Client: The target is a globin from the Terrabacteria group, possibly one domain of a larger protein. Its sequence is: MEQTLYDQVGGEPFFEKLVAAFYVAIEQDELLRPMYPEDLEDSKRTMVLFLSQYWGGPTTYMQERGHPRLRMRHAPFRITKMARDHWMIAMSSALESVRSELTVDQFEEMTAYFEMAAHQMRNV

My starting minibinder is: SEEEREELEALLEDALEALEAMGYSEEERKKFRENVHRLAAKKGGRREAMAAVIFVLMMAGMASQ

Predicted complex (target, then binder):
């Protein structure tokens, strides 16, 4: 039986820790912070759902996703190289904060995924 | 699988709405859609396509109701 990465790392509690650490870094980043709402609770919840689903967890995001319920509450901004770099710094910090909960392979897989994700946006 | 394809398309539509709210033009959003589909069409490329879509959603700080 092959476990998903979601199950291997401890399920939703792991992603809650990762996301909490990520948002601590976001709160301290002067470039990124204005791009997020004043209250970060919903943003954190949504991110936990995205990452959980991507790594093989429950499809809660898809179940709760409602068209046209997807409403944005922030000023326009561009996903620039600087924004992507700051985002990766924040995510790398979060991954380091939970490093002890990961094997080397798991840490490398998650890091590579986030790097790949940021890289794919260079054409946006 | 077909379910994974449907998941990608649904998330892509969410990401396109996020890009619109972030001020991206119709031409820019069309290019993003084409890029995602190009990635997904490659053998093993759905992971890359999903990564791009999820990154937009995470950058937008999707706090949907």

What is the site like?

Consultant: It is mostly helical, with hydrophobic residues such as F50, Y54, W87 and M121, flanked by charged ones such as R65 and R78. Everything said here about structure and binding comes from computed predictions, not measurements. Each candidate is compared with the template, the best design so far.

Client: What about E7M? In the binder's first helix, E7 hydrogen-bonds to the target's Q53 and rests against its M62.

Consultant: That is superior by the score and becomes the template. M7 lies against the target's Q53 and Y54. Nonpolar packing beside the tyrosine probably outweighs the lost hydrogen bond.

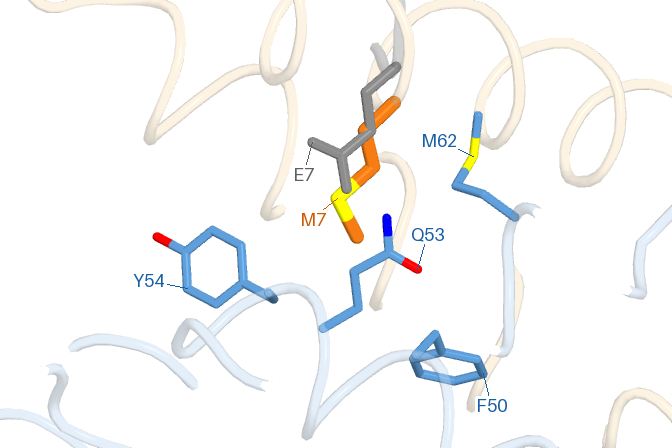
E7M beside the target's F50, Q53, Y54 and M62, with the old side chain gray, the new one orange and target residues blue. Only one of the repeated predictions is pictured each time, with dashes for its possible hydrogen bonds; the text counts only contacts that most of the models share.

Client: And M59E, in the third helix? M59 touches the target's M35, F77, I79 and W87.

Consultant: The replacement is computed to be unfavorable. Of those partners, glutamate keeps only I79, and its charge likely suits this greasy pocket poorly.

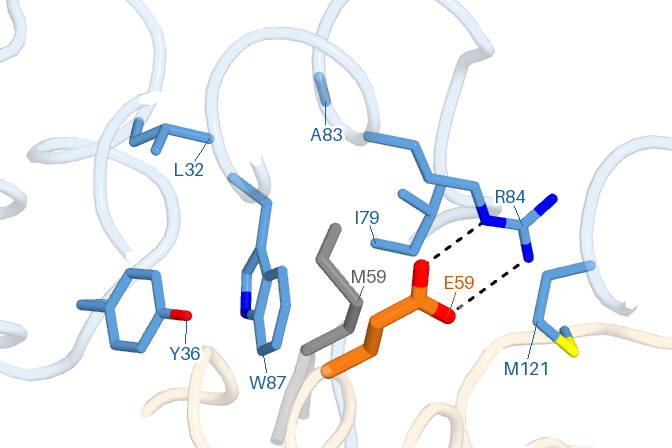
M59E with target residues including I79, R84 and W87.

Client: In the first helix, D14 hydrogen-bonds to the target's Y61 and forms a salt bridge with its R65. How does D14N fare?

Consultant: It is inferior by the score. Asparagine retains the bond to Y61 but, being neutral, gives up the salt bridge, which is the probable cost.

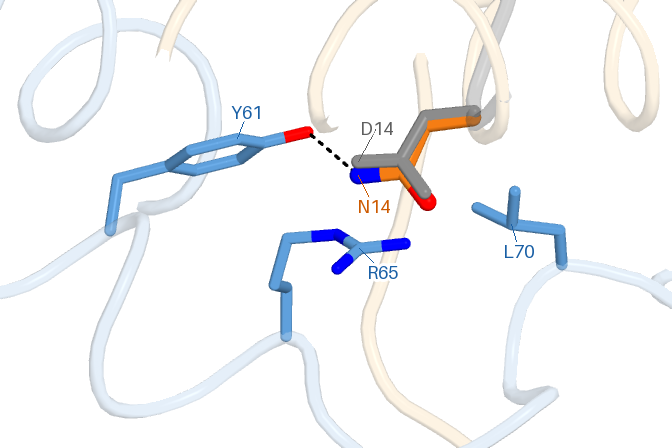
D14N near the target's Y61, R65 and L70.

Client: What does A60G do? This third-helix alanine only grazes the target's M35, M72 and H74.

Consultant: The score is about level, so the template stays. The glycine backbone hydrogen-bonds to the target's Y36, while nearby contacts rearrange. The methyl group apparently contributes little.

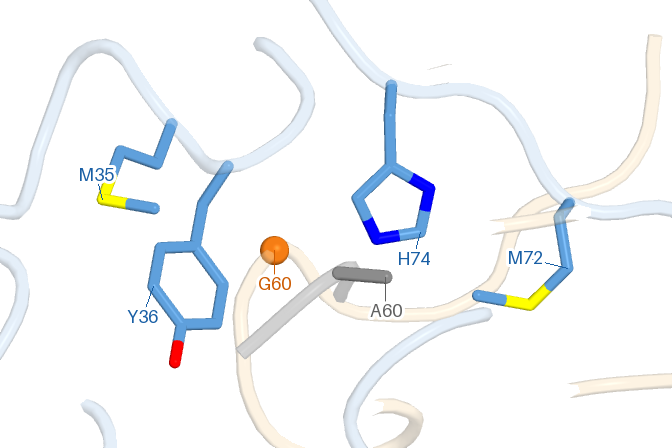
A60G among the target's M35, Y36, M72 and H74.

Client: How about A52P, early in the third helix, where alanine has only faint contact with the target's Q120 and M121?

Consultant: This one is computed to be favorable, making E7M+A52P the template. Proline packs against Q120, the binder's E48 gains a hydrogen bond to that glutamine, and its R47 gains a backbone bond to the target's Y113. Proline often disrupts helices, but near a helix's beginning its rigid ring may help seat the segment.

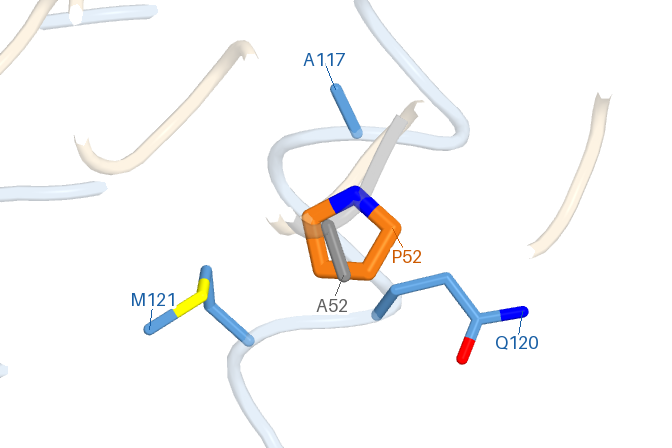
A52P next to the target's A117, Q120 and M121.

Client: What happens with D14N on this template? D14 still engages the target's Y61 and R65.

Consultant: Here it is far inferior by the score. N14 has no salt bridge and scarcely reaches Y61, and the binder's A10 loses its hold on R65. The charge seems to help anchor this stretch of helix.

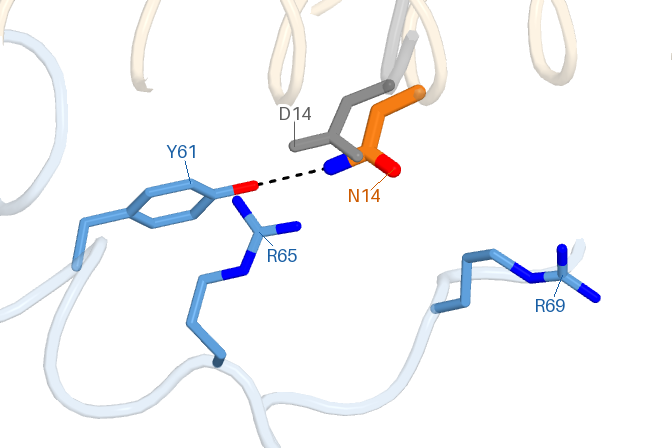
D14N with the target's Y61, R65 and R69.

Client: And M59E here, where M59 sits among the target's L32, M35, I79, A83 and W87?

Consultant: It is again computed to be unfavorable. The binder shifts, and E59 touches I79 and forms a salt bridge with the target's R84. That pairing apparently cannot repay the lost hydrophobic packing.

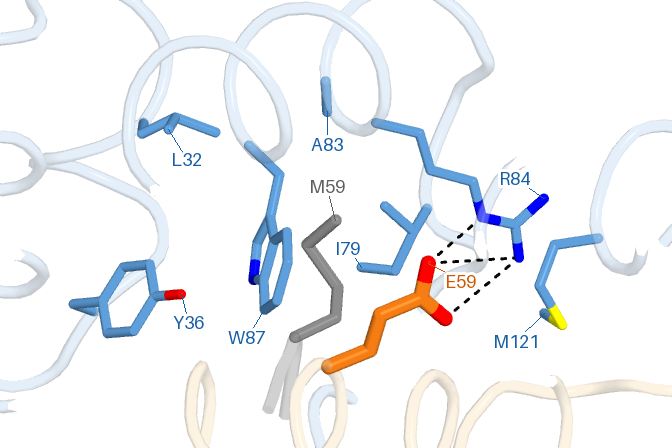
E59 replacing methionine near the target's L32, I79, A83, R84 and W87.

Client: Consider E13D. In the first helix, E13 just brushes the target's R65.

Consultant: By the score it is essentially unchanged, and is not kept. Aspartate is equally remote from R65, so this position probably matters little to the interface.

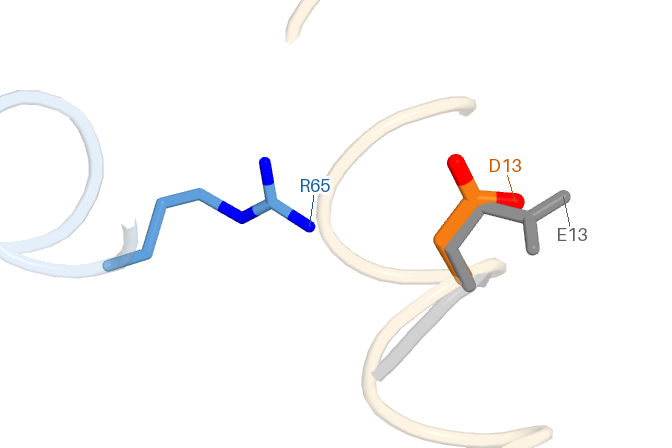
E13D beside the target's R65.

Client: What of M58E, in the third helix? M58 is surrounded by the target's F22, M47, F50, L51, W87, M91 and F114, and its backbone bonds to Y36.

Consultant: That is computed to be strongly unfavorable. E58 touches only the target's M47. Burying a carboxylate among nonpolar side chains is costly, which likely explains why the pocket is left largely unfilled.

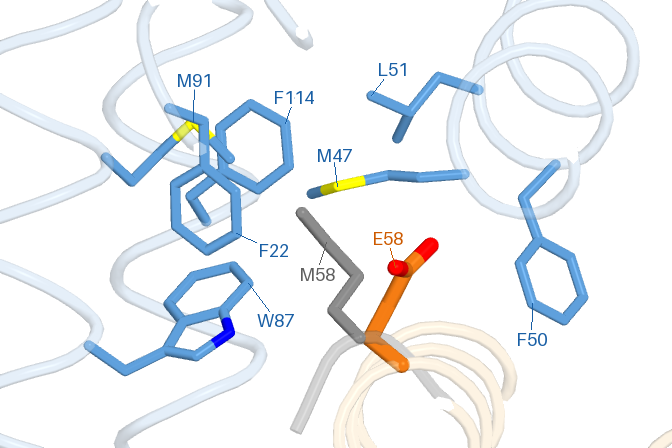
M58E at the target's F22, M47, F50, L51, W87, M91 and F114.

Client: D14E lengthens the acid that meets the target's Y61 and R65. What is the result?

Consultant: The candidate is far inferior by the score. E14 keeps both the hydrogen bond and the salt bridge, but the binder's A10 loses its packing and backbone bond with R65. The extra carbon may upset the spacing, though the contacts hardly explain so large a drop.

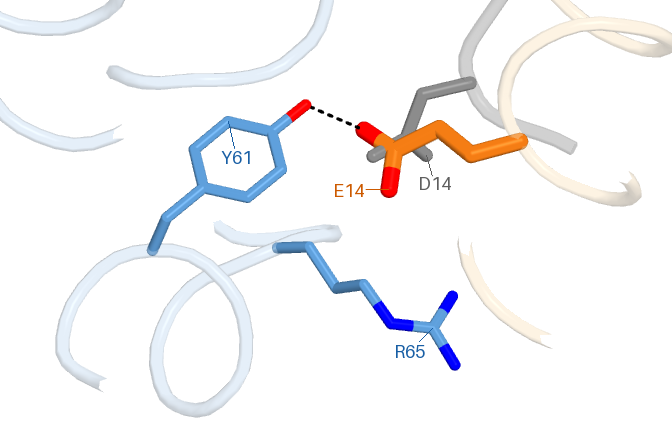
D14E facing the target's Y61 and R65.

Client: And A10E, in the same helix? A10 lies against the target's M62 and R65, with a backbone bond to the latter.

Consultant: The effect is computed to be very unfavorable. E10 keeps M62 and gains a salt bridge to R65, yet the binder's D14 loses its bond to the target's Y61, and its M7 leaves the target's Y54. A second acid may compete for the arginine and disturb the helix's placement.

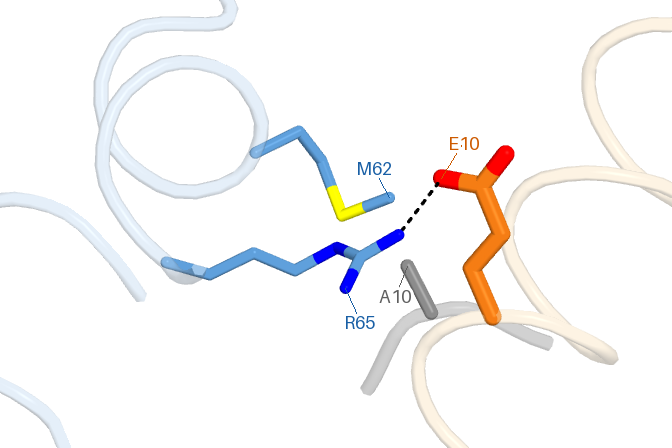
A10E by the target's M62 and R65.

Client: How does L11F do? Also in the first helix, L11 contacts only the target's Y61.

Consultant: It is superior by the score, and the template becomes E7M+A52P+L11F. F11 reaches the target's F50, Q53, Y61 and M62, and the binder's M7 now meets that methionine too. The broad ring probably fills space that leucine leaves open.

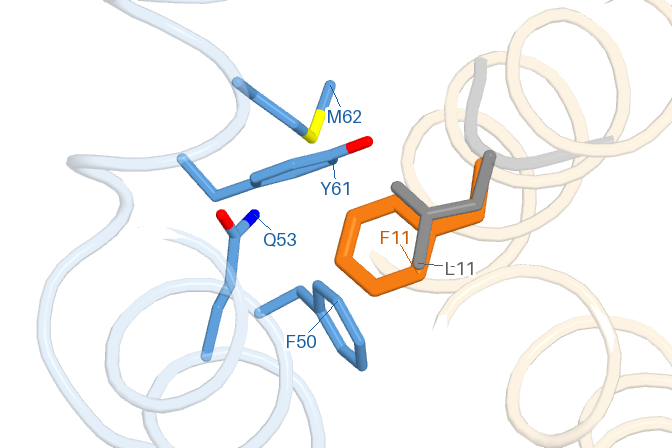
L11F amid the target's F50, Q53, Y61 and M62.

Client: What about A21R, late in the first helix, where A21 touches the target's H74?

Consultant: The score barely moves, so alanine stays. Arginine runs along the target's L70, R71 and M72 and bonds to the R71 backbone, while the binder's Q65 loses its packing there. The gains and losses may cancel.

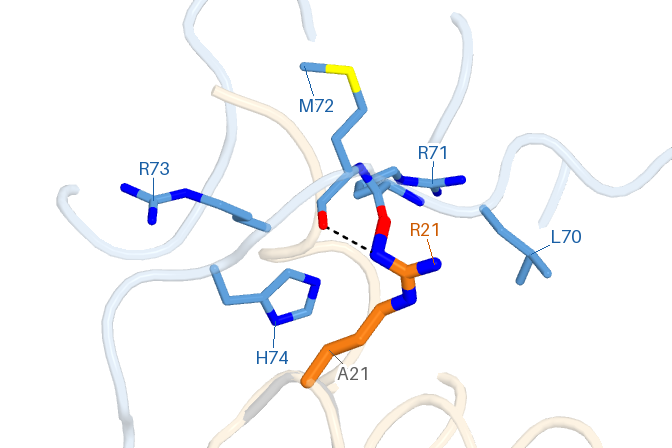
A21R along the target's L70, R71, M72, R73 and H74.

Client: Suppose we take M58L, at the methionine enclosed by the target's F22, W87, M91 and their neighbors.

Consultant: It comes out inferior by the score. Leucine keeps the target's M47, F50, L51, W87 and F114 and the backbone bond to Y36, but misses F22 and M91. The pocket seems to need methionine's reach as well as its nonpolar character.

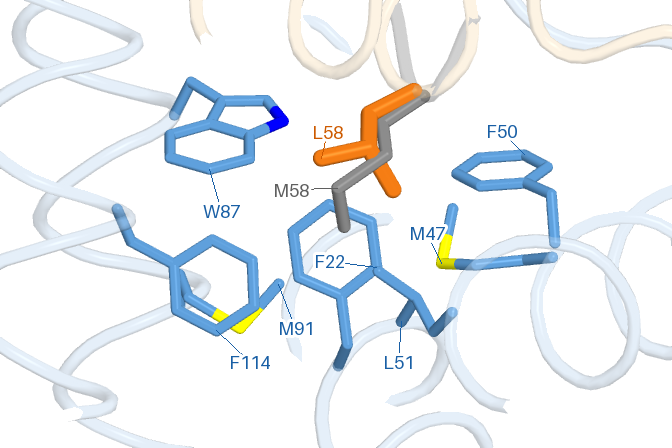
M58L with target residues including F22, W87 and M91.

Client: And M59V? The methionine still contacts the target's L32, M35, I79, A83 and W87.

Consultant: It is computed to be roughly neutral and is not carried forward. Valine holds M35, I79 and W87 while giving up L32 and A83. Taken with the glutamate results, this suggests that hydrophobicity matters more than length here.

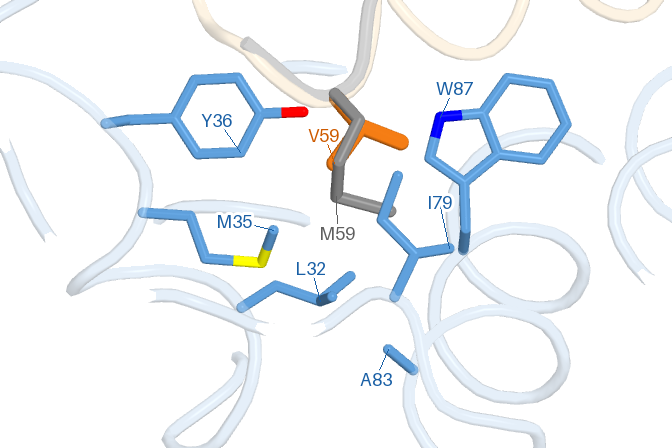
M59V near the target's L32, M35, Y36, I79, A83 and W87.

Client: In the third helix, F55 rests on the target's I79, R84, W87, A117, A118 and M121. What does F55L give?

Consultant: The two are about equal by the score, and the template stands. Leucine preserves all those contacts except R84, so an aromatic ring appears dispensable if nonpolar bulk remains.

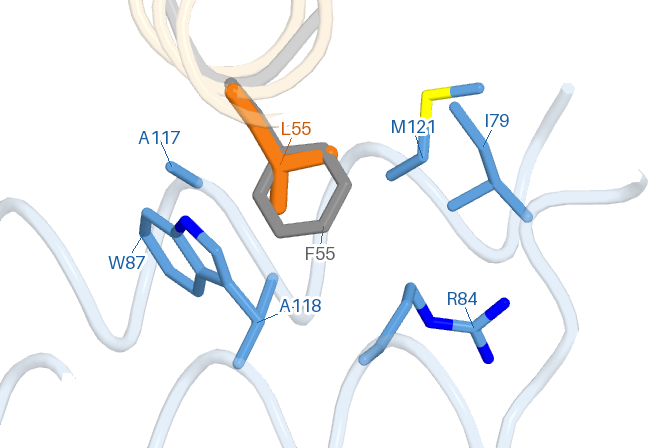
F55L among the target's I79, R84, W87, A117, A118 and M121.

Client: How about A10Q, with A10 packed against the target's M62 and R65?

Consultant: No real change is computed, so it is not adopted. Glutamine touches only M62. Since it resembles glutamate in size, the earlier penalty probably arises from charge, although the templates differ.

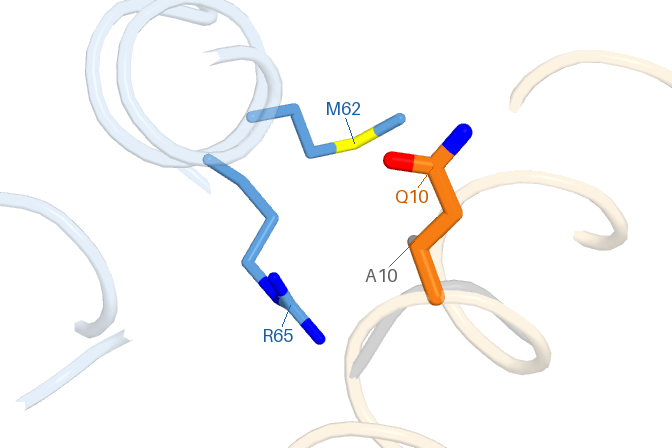
A10Q beside the target's M62 and R65.

Client: What does M50R do? The binder's M50, in the third helix, leans on the target's Y54.

Consultant: By the score it is far inferior. Arginine still touches Y54, and the binder's R47 gains a salt bridge to the target's E109, but the binder's E48 loses its bond to the target's Q120. A charge may be unwelcome against this nonpolar patch; the contacts leave the size of the loss unexplained.

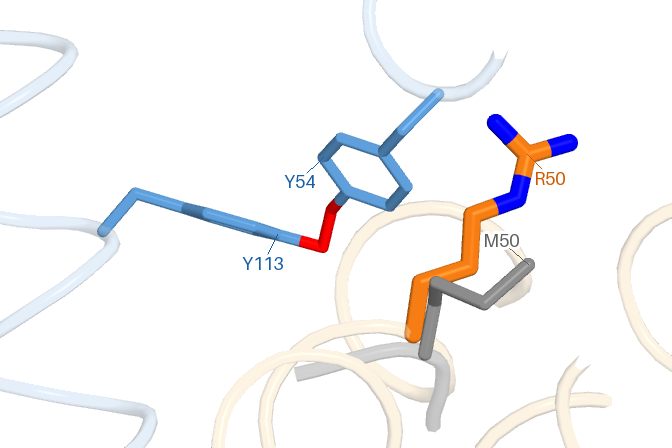
M50R near the target's Y54 and Y113.

Client: And A51V? The binder's A51 nestles against the target's Y113, M116 and A117, with a backbone bond to Y113.

Consultant: That replacement is computed to be strongly unfavorable. Valine keeps the packing partners and adds the target's Q120, but the backbone bonds to Y113 from binder positions 47 and 51 both disappear. The branched side chain probably wedges closely fitted helices apart.

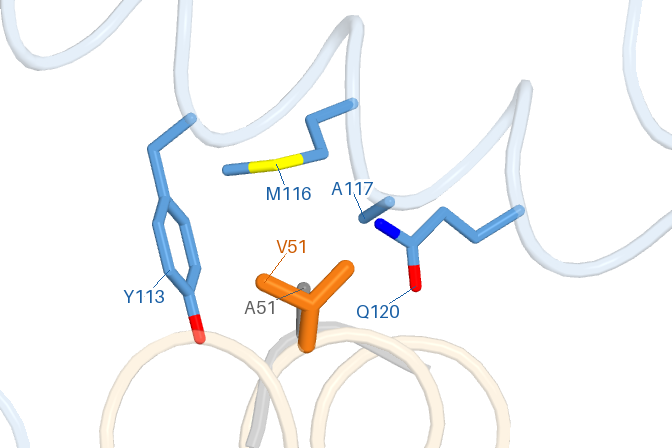
A51V against the target's Y113, M116, A117 and Q120.

Client: Which design is best overall?

Consultant: E7M+L11F+A52P is far superior to the start by the score, and its interface is predicted with confidence. Its sequence is: SEEEREMLEAFLEDALEALEAMGYSEEERKKFRENVHRLAAKKGGRREAMAPVIFVLMMAGMASQ

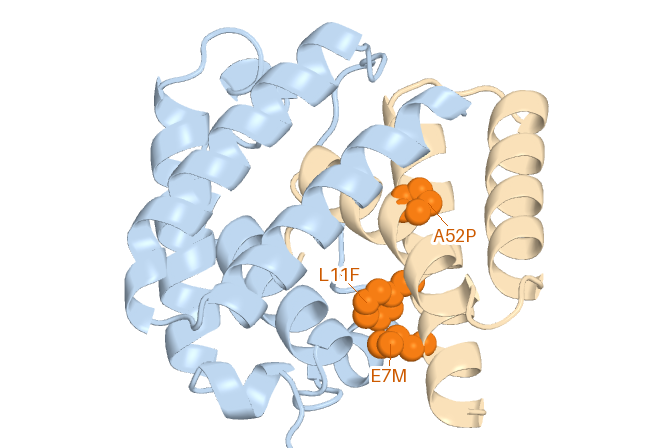
The final complex, with the target pale blue, the binder pale orange and side chains that differ from the start as orange spheres.

Client: What, then, does this target want from a binder?

Consultant: The predictions favor a hydrophobic third helix, with a long methionine at binder position 58 reaching the target's F22 and M91. Binder positions 55 and 59 favor nonpolar side chains but tolerate leucine and valine, respectively. Earlier in that helix, the favored pattern is methionine at 50, a small alanine at 51 and proline at 52, beside the target's Q120.

In the first helix, the predictions favor methionine at 7 and phenylalanine at 11, covering the target's F50, Y54 and M62, and specifically aspartate at 14 for the target's Y61 and R65. Binder positions 13, 21 and 60 accept the replacements tried.

They argue against glutamate at binder positions 10, 58 or 59, arginine at 50, leucine at 58, valine at 51, and neutralizing or lengthening D14. A new salt bridge does not appear to compensate for disturbed packing on this surface.